The starting design was an antibody Fv of 220 residues, modelled against the phosphocarrier protein HPr.

Target sequence: MKSFDYVIKDPVGMHARPAAVLAKLVKESMTDVIITANGKSVDASQLMLVMGMGIKMGTKINVTIEGAKEEEAEEKLKEFFESRL

Starting design: VH: EVQLQESGPSLVKPSQTLSLTCSVTGDSKPPAKLSWIRKFPGNKLEYMGYILFYGGTYYHPSLKSRISITRDTSKNQYYLQLNSVTTEDTATYYCASGSGRVWGAGTTVTVSS VL: DIVLTQSPATLSVTPGDSVSLSCRASQSVFDDLHWYQQKSHESPRLLIKYASLSMSGIPSRFSGSGSGTDFTLSINSVETEDFGMYFCQQTNQKPFTFGGGTKLEIK

Predicted structure:
């Protein structure tokens, strides 16, 4: 299991476009990815659940990844957050 | 490889609480998500709920008033409690991880007087 | 709740036949549709995730297709070890639900 924290930098936060890209990335990784923020934890493959978390600029999130390819998924997820959020 | 094994009583009386344990072995890593699923006589599957690594839970709405999914991370064990059981709760109970990549062998529970 | 209707309920075939199993959702589940196999006295085995993504170690004769409401599991040249129950599951909306299953049996 891999885990990292990230502080959201995008002024709009986790809006529909990056949330949809995230959900697709998570599904294609074939790993379980859990996002924890604002006292809630959700399966990151679930676009509607991620949208409901209230993630905005400055929100600290935790990303937890589990699966056979969790190291590869962690690298791609870090790149996603750093480049898109 | 992660291995899951359910344990608990095979017979429970109506109105009692059904308590099952899922033991996780074969890998020192706890699962990010642990689910409970049951299969009724007649091959009907029901997704009962899950618990996430950080403690978030989901319960099937029809079970919400009487189900509890908990864990002990120090023992790498997960628990299902189902209160006020009836004969309709007779089923084979499974725990699963990795969003269905790994399943326990299942444990059959009969609810009967 | 989203209802998944699997058809046919029973499919009797000879080894070597190619078959298609149908799962229809009562409303769109996008690609959040998964396929399981369950043989007698075994636990369910995940074959296909997200409509079309094959799990590691699954024989290439299994493939999934579809999106939205209509989904298909295809088995190209059925082998004797393929006989058993097949279930679809959706995880798009809670409660997560399973189809009623298709029994694949020897003719």

All structures and binding effects described here were computed, and none was measured. Antibody residues carry the prefix H: (heavy chain) or L: (light chain) and are numbered sequentially along each chain; residues without a prefix belong to HPr.

The heavy chain lay mainly against the target's strands. In CDR-H1, H:Lys29 rested on Met1, H:Ala32 contacted Glu66 and made a backbone hydrogen bond to it, and H:Lys33 formed a salt bridge with Asp43. In CDR-H2, H:Leu52 covered Ile34, Ser41 and Val42, while H:Phe53 met Met1. From CDR-H3, H:Ser99 hydrogen-bonded to the target's Asp32 and H:Arg101 paired with its charge.

The light chain faced a helix and nearby loops. L:Asp31 and L:Asp32 formed salt bridges with Lys27, which also lay against L:Tyr50. L:Lys49, L:Leu53 and L:Met55 gathered around Met30, and L:Thr91 made a backbone hydrogen bond to Gln46. Each variant was built on and compared with the reference, the best design up to that point, which was initially this Fv.

The mutation L:L53M, in CDR-L2, left predicted binding essentially unchanged. The leucine had rested on Met30, and the longer, more flexible methionine kept that contact while also reaching Glu28. The extra reach brought no evident benefit, and the starting design remained the reference.

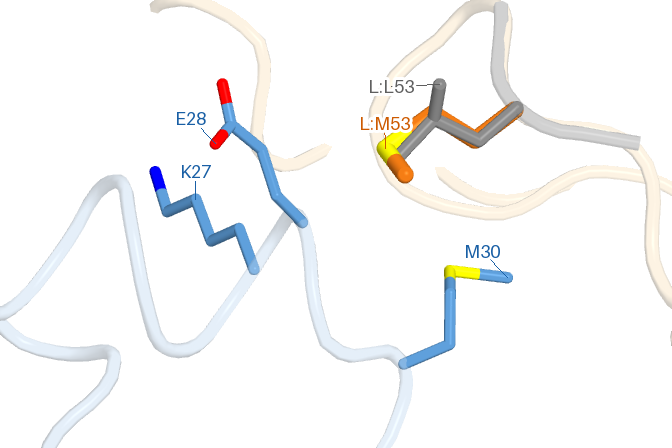
L:L53M near Lys27, Glu28 and Met30, with the old side chain in gray, the new one in orange and target residues in blue, as in all close-ups. The close-ups each come from a single predicted structure, whose polar contacts are dashed; the text goes by what most predictions agree on, which may be fewer bonds.

With L:Y50A, also in CDR-L2, predicted binding was much weaker. The tyrosine had lain against Lys27, and with alanine in its place the complex could not be modelled reliably. An aromatic ring can shelter the long aliphatic stem of a lysine, and a methyl group probably offered too little surface to do so. The tyrosine was retained.

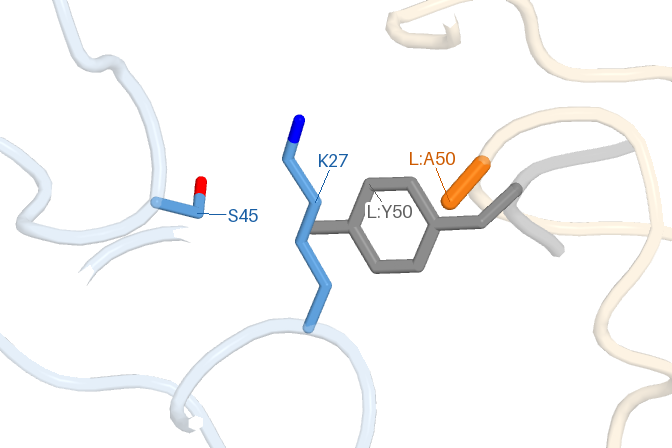
L:Y50A with the target's Lys27 and Ser45.

Computed binding went up sharply with H:Y54N in CDR-H2. The tyrosine had only grazed Ser3, Thr36, Ser41, Asn62 and Thr64, whereas the asparagine hydrogen-bonded to Ser41. A compact amide plausibly suited this patch of small polar side chains better than a bulky ring did. The wider interface also shifted: H:Phe53 gained contact with Thr64 and L:Asp32 bonded to Gln46, while H:Lys33 lost its salt bridge to Asp43 and H:Leu52 left Ile34 and Ser41. This variant became the reference.

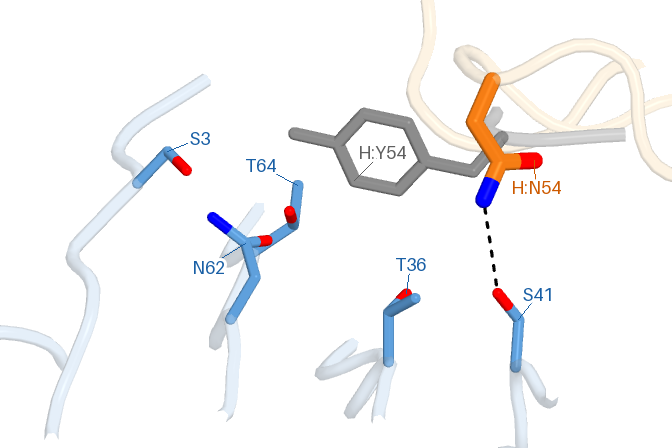
H:Y54N among Ser3, Thr36, Ser41, Asn62 and Thr64.

On this new background, L:L53M made predicted binding weaker. Where the leucine touched Met30, the methionine spread over Lys27, Glu28 and Met30, and contacts returned between H:Leu52 and Ile34 and between L:Met55 and Met30. These additions did not explain the decline. Methionine had now failed to help on either background, and leucine stayed.

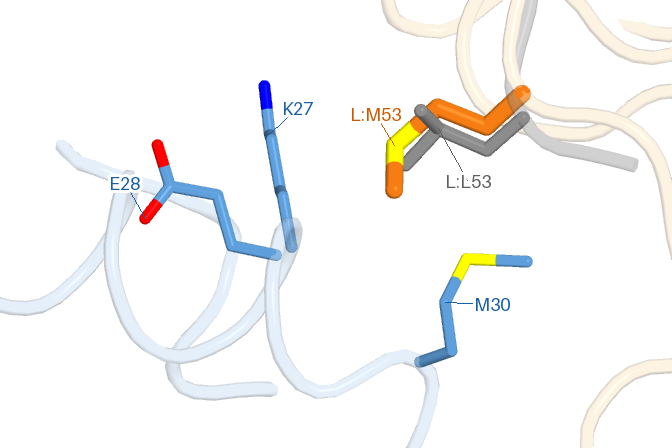
L:L53M in the design carrying H:Y54N, beside Lys27, Glu28 and Met30.

H:P30T, in CDR-H1, gave stronger predicted binding. The proline had been in marginal contact with Met1, and the threonine was similarly peripheral to Met1 and Glu66. Elsewhere, L:Met55 regained Met30. The local contacts offered little explanation, although removing proline's backbone constraint may have let the loop settle more favorably. The mutation was carried forward.

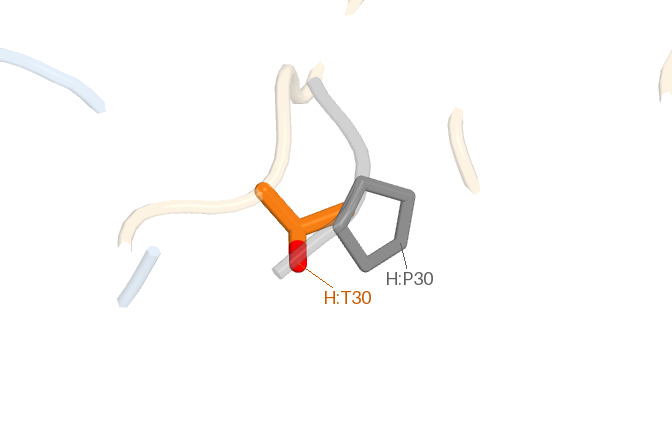
H:P30T, with no target residue close enough to be drawn.

Computed binding fell steeply with L:D31F in CDR-L1. The aspartate had both lain against Lys27 and formed a salt bridge with it; phenylalanine preserved only the nonpolar contact. The bond from L:Asp32 to Gln46 and the contact of H:Phe53 with Met1 also disappeared. H:Lys33 recovered Asp43 and H:Leu52 recovered Ile34 and Ser41, without making up the loss. The result suggested that Lys27 needed an opposite charge at this position, and the aspartate was kept.

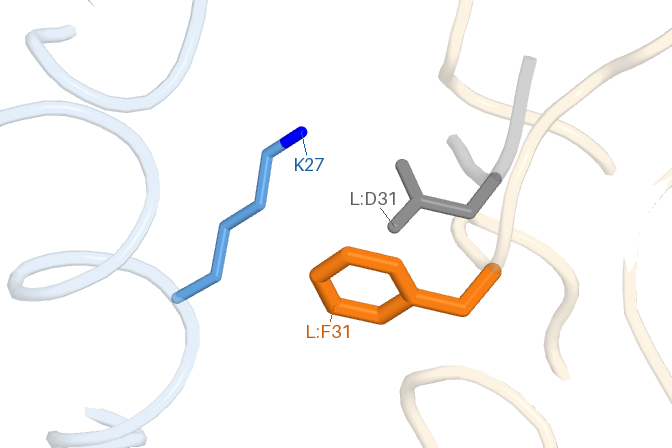
L:D31F next to Lys27.

For H:K33M in CDR-H1, predicted binding was stronger. The lysine had no persistent target partner in the reference, and the methionine lightly touched Ile34. Replacing an unpaired charge with a nonpolar chain of similar length may have lowered the cost of sitting near that hydrophobic residue. H:Leu52 regained Ile34, H:Glu1 reached Ala68, and a backbone hydrogen bond from H:Gly98 to the target's Asp32 appeared as the bond from H:Ser99 was lost. H:Ala32 gave up its close packing with Glu66 but kept its backbone bond. The reference now carried H:P30T/K33M/Y54N.

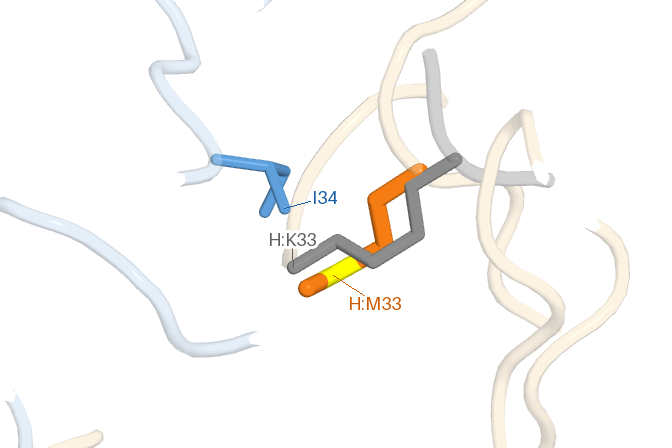
H:K33M beside Ile34.

Predicted binding was weaker after H:F53V in CDR-H2. The phenylalanine had spanned Met1, Ile34 and Thr64, while valine reached Met1 and Thr64 but missed Ile34. A new contact between H:Leu52 and Ser41 did not compensate. The short, branched side chain was apparently too small to cover this surface, and the reference stood.

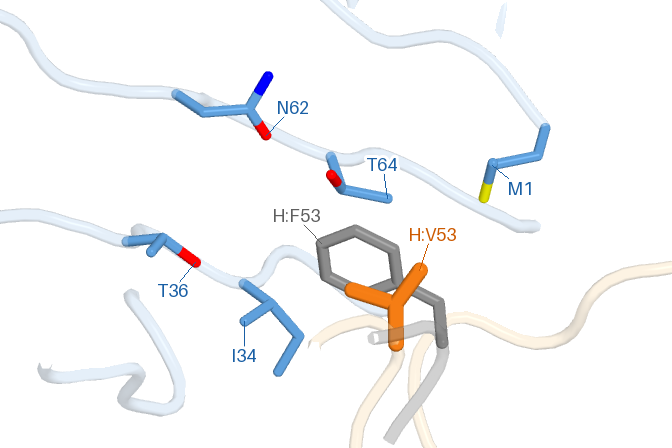
H:F53V with Met1, Ile34, Thr36, Asn62 and Thr64.

H:A32R, in CDR-H1, sent computed binding down by a wide margin. The alanine had made a backbone hydrogen bond to Glu66, and the arginine variant yielded no dependable binding arrangement. Although arginine could in principle pair with nearby acidic residues, a backbone bond holds the loop close to the target and probably left no room for so long a side chain.

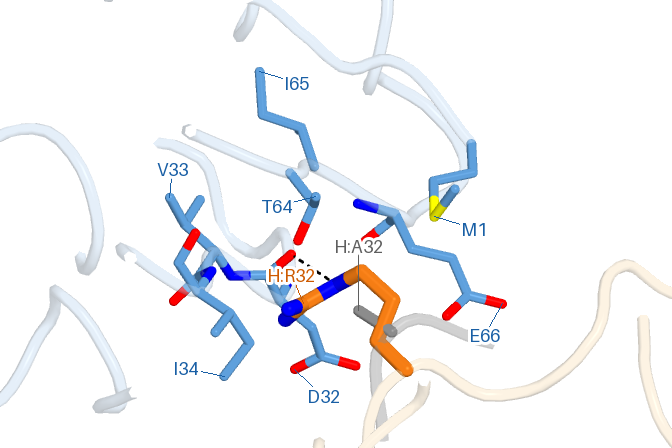
H:A32R with the target's Met1, Asp32, Val33, Ile34, Thr64, Ile65 and Glu66.

At the same position, H:A32Y also made predicted binding far weaker. Again the placement of the Fv was too uncertain to show what became of the bond to Glu66. Similar results from a charged chain and a neutral aromatic ring pointed to size as the likely problem, and alanine was retained.

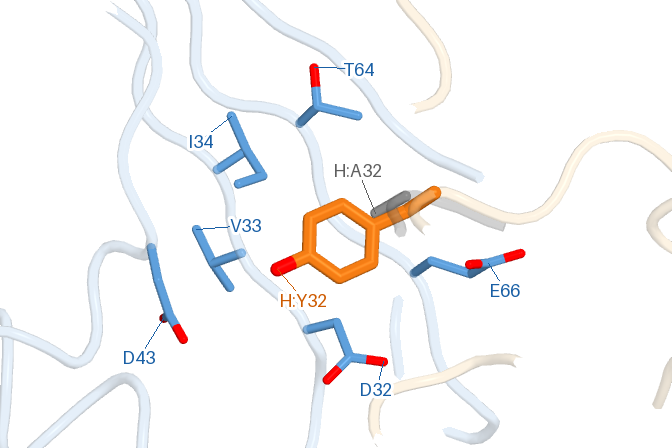
H:A32Y with the target's Asp32, Val33, Ile34, Asp43, Thr64 and Glu66.

In CDR-H3, H:G98A produced a large drop in computed binding. The glycine's backbone had hydrogen-bonded to the target's Asp32, which the alanine merely brushed. The salt bridge from L:Lys49 to that same aspartate was lost, as was the contact of H:Glu1 with Ala68. Even an added methyl group seemed enough to disturb the close approach, and the mutation was dropped.

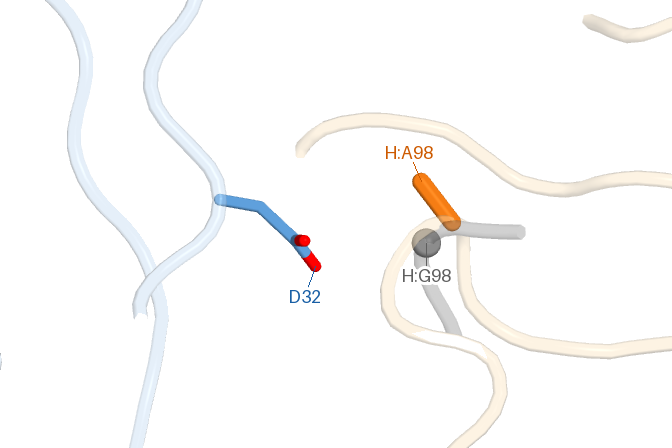
H:G98A beside the target's Asp32.

Predicted binding was likewise much weaker with H:G98S. Despite its hydroxyl, serine did not replace the backbone bond and made only glancing contact with the target's Asp32 and Glu66. H:Glu1 moved away from Ala68 and Glu66, and H:Ser28 lost a hydrogen bond to the backbone of Met1. Both substitutions were consistent with a need for glycine, either for its minimal size or for the backbone angles it permits, so it stayed.

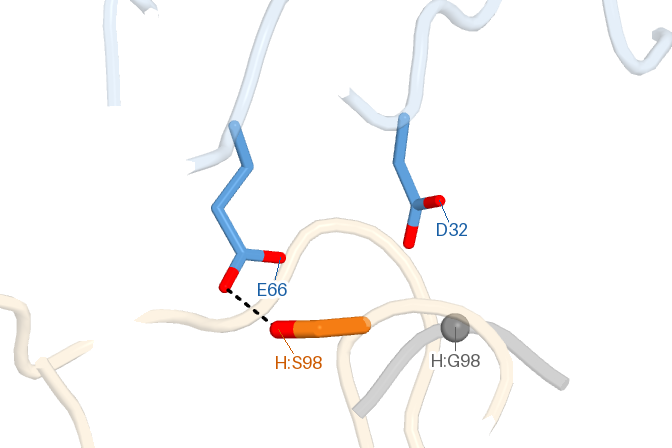
H:G98S near the target's Asp32 and Glu66.

One position earlier, H:S97G lowered computed binding markedly. The serine had been only loosely in touch with the target's Asp32 and Glu66, and glycine kept no stable contact. Hydrogen bonding to that aspartate passed from H:Gly98 to H:Ser99, and H:Glu1 again left Ala68 and Glu66. This rearrangement suggested that the serine mattered mainly for the shape of the loop. The reference was unchanged.

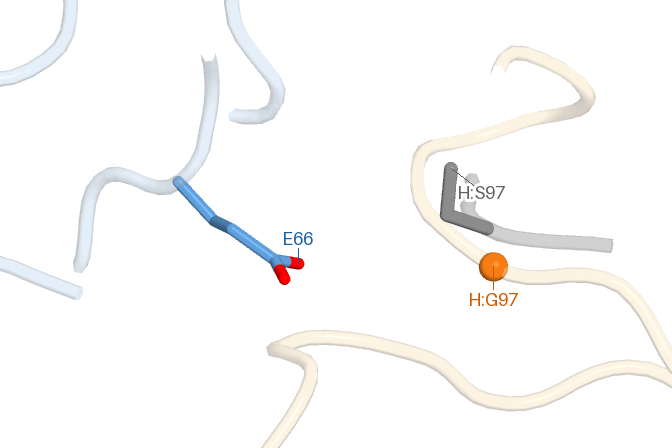
H:S97G near Glu66.

H:S97Y also left predicted binding far weaker. Unlike the serine, the tyrosine lay firmly against Glu66 and hydrogen-bonded to it, and H:Ser99 gained a bond to the target's Asp32. However, H:Ser28 lost its bond to Met1, and H:Glu1 withdrew from Ala68 and Glu66. Both removing and enlarging this side chain appeared to unsettle the surrounding fit, and serine was kept.

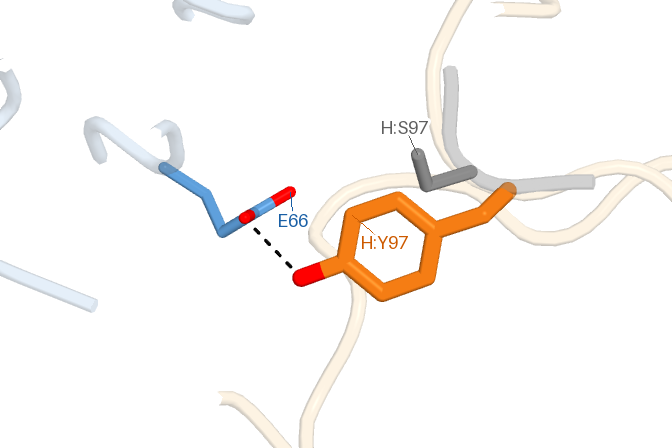
H:S97Y with Glu66.

Computed binding went down with the framework mutation L:K49L. In the reference, the lysine formed a salt bridge with the target's Asp32; leucine instead lay against Met30. H:Arg101 gained a bond to the backbone of Met30 and a contact with Thr31 but lost a salt bridge with Glu66, and H:Gly98 lost its backbone bond. Added nonpolar contact was apparently a poor exchange for the polar network around these acidic residues, and the lysine remained.

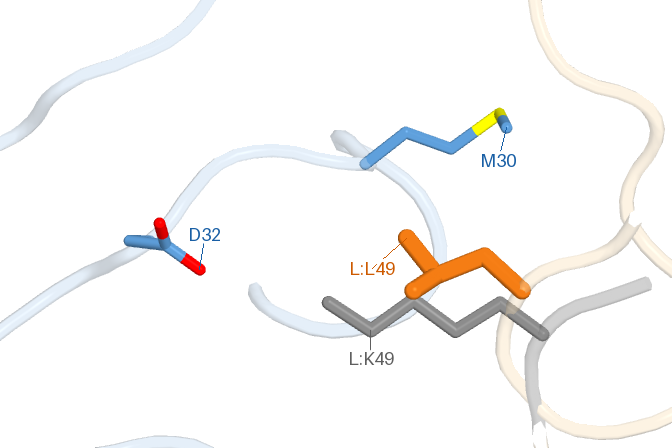
L:K49L between the target's Met30 and Asp32.

With L:D32T in CDR-L1, predicted binding was weaker. The aspartate had paired with Lys27 and hydrogen-bonded to Gln46, whereas the neutral threonine only skimmed Gln46. L:Tyr50 gained packing against Ser45 and L:Thr91 a backbone bond to Gln46, but these did not offset the change. As at the neighboring position, a carboxylate facing Lys27 appeared preferable, and it was retained.

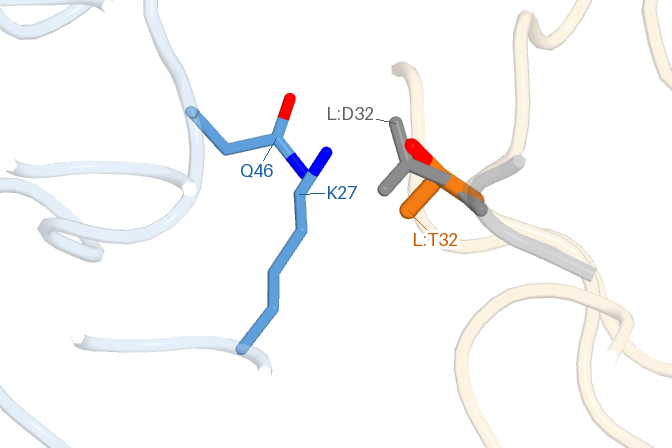
L:D32T with Lys27 and Gln46.

H:F53H, in CDR-H2, held computed binding about level. Histidine preserved the phenylalanine's contacts with Met1, Ile34 and Thr64 and added a hydrogen bond to Thr64. Taken with the valine result, this suggested that a flat ring able to reach Ile34 mattered more than strict hydrophobicity. The new bond gave no net advantage, and the reference kept phenylalanine.

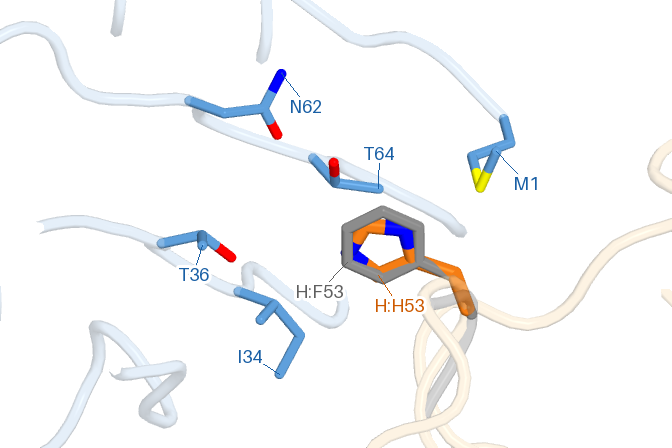
H:F53H with Met1, Ile34, Thr36, Asn62 and Thr64.

The best design overall was H:P30T/K33M/Y54N, with the light chain unaltered. Its interface was modelled with confidence, and its predicted binding was much stronger than that of the starting Fv.

Final design: VH: EVQLQESGPSLVKPSQTLSLTCSVTGDSKTPAMLSWIRKFPGNKLEYMGYILFNGGTYYHPSLKSRISITRDTSKNQYYLQLNSVTTEDTATYYCASGSGRVWGAGTTVTVSS VL: DIVLTQSPATLSVTPGDSVSLSCRASQSVFDDLHWYQQKSHESPRLLIKYASLSMSGIPSRFSGSGSGTDFTLSINSVETEDFGMYFCQQTNQKPFTFGGGTKLEIK

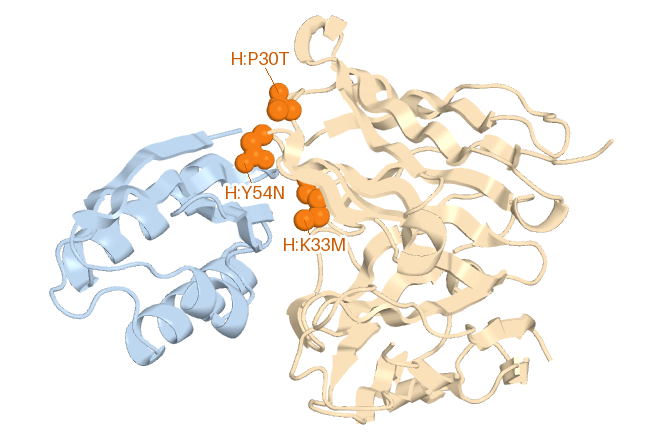
The whole final complex, with HPr in pale blue, the Fv in pale orange and the side chains that differ from the start as orange spheres.

Against this face of HPr, the predictions favored complementary charges at both ends of the site. Lys27 was best met by carboxylates at L:31 and L:32 and the ring of L:Tyr50. The target's Asp32 and Glu66 were paired with H:Arg101, with L:Lys49 also engaging the aspartate. Where the heavy-chain backbone bonded to those acidic residues, the predictions favored the small residues H:Ala32 and H:Gly98, supported by H:Ser97.

Across the strands, the preferred side chains were a ring at H:53 covering Met1, Ile34 and Thr64, a compact amide at H:54 for Ser41, and methionine rather than lysine at H:33 near Ile34. Threonine was favored over proline at H:30, and leucine at L:53 sufficed for Met30. The changes to avoid were adding bulk at H:32, H:97 or H:98, stripping the side chain from H:97, removing the rings at L:50 or H:53, and neutralizing the paired light-chain charges. Extra contacts alone were a poor guide, since several variants gained them while predicted binding went down.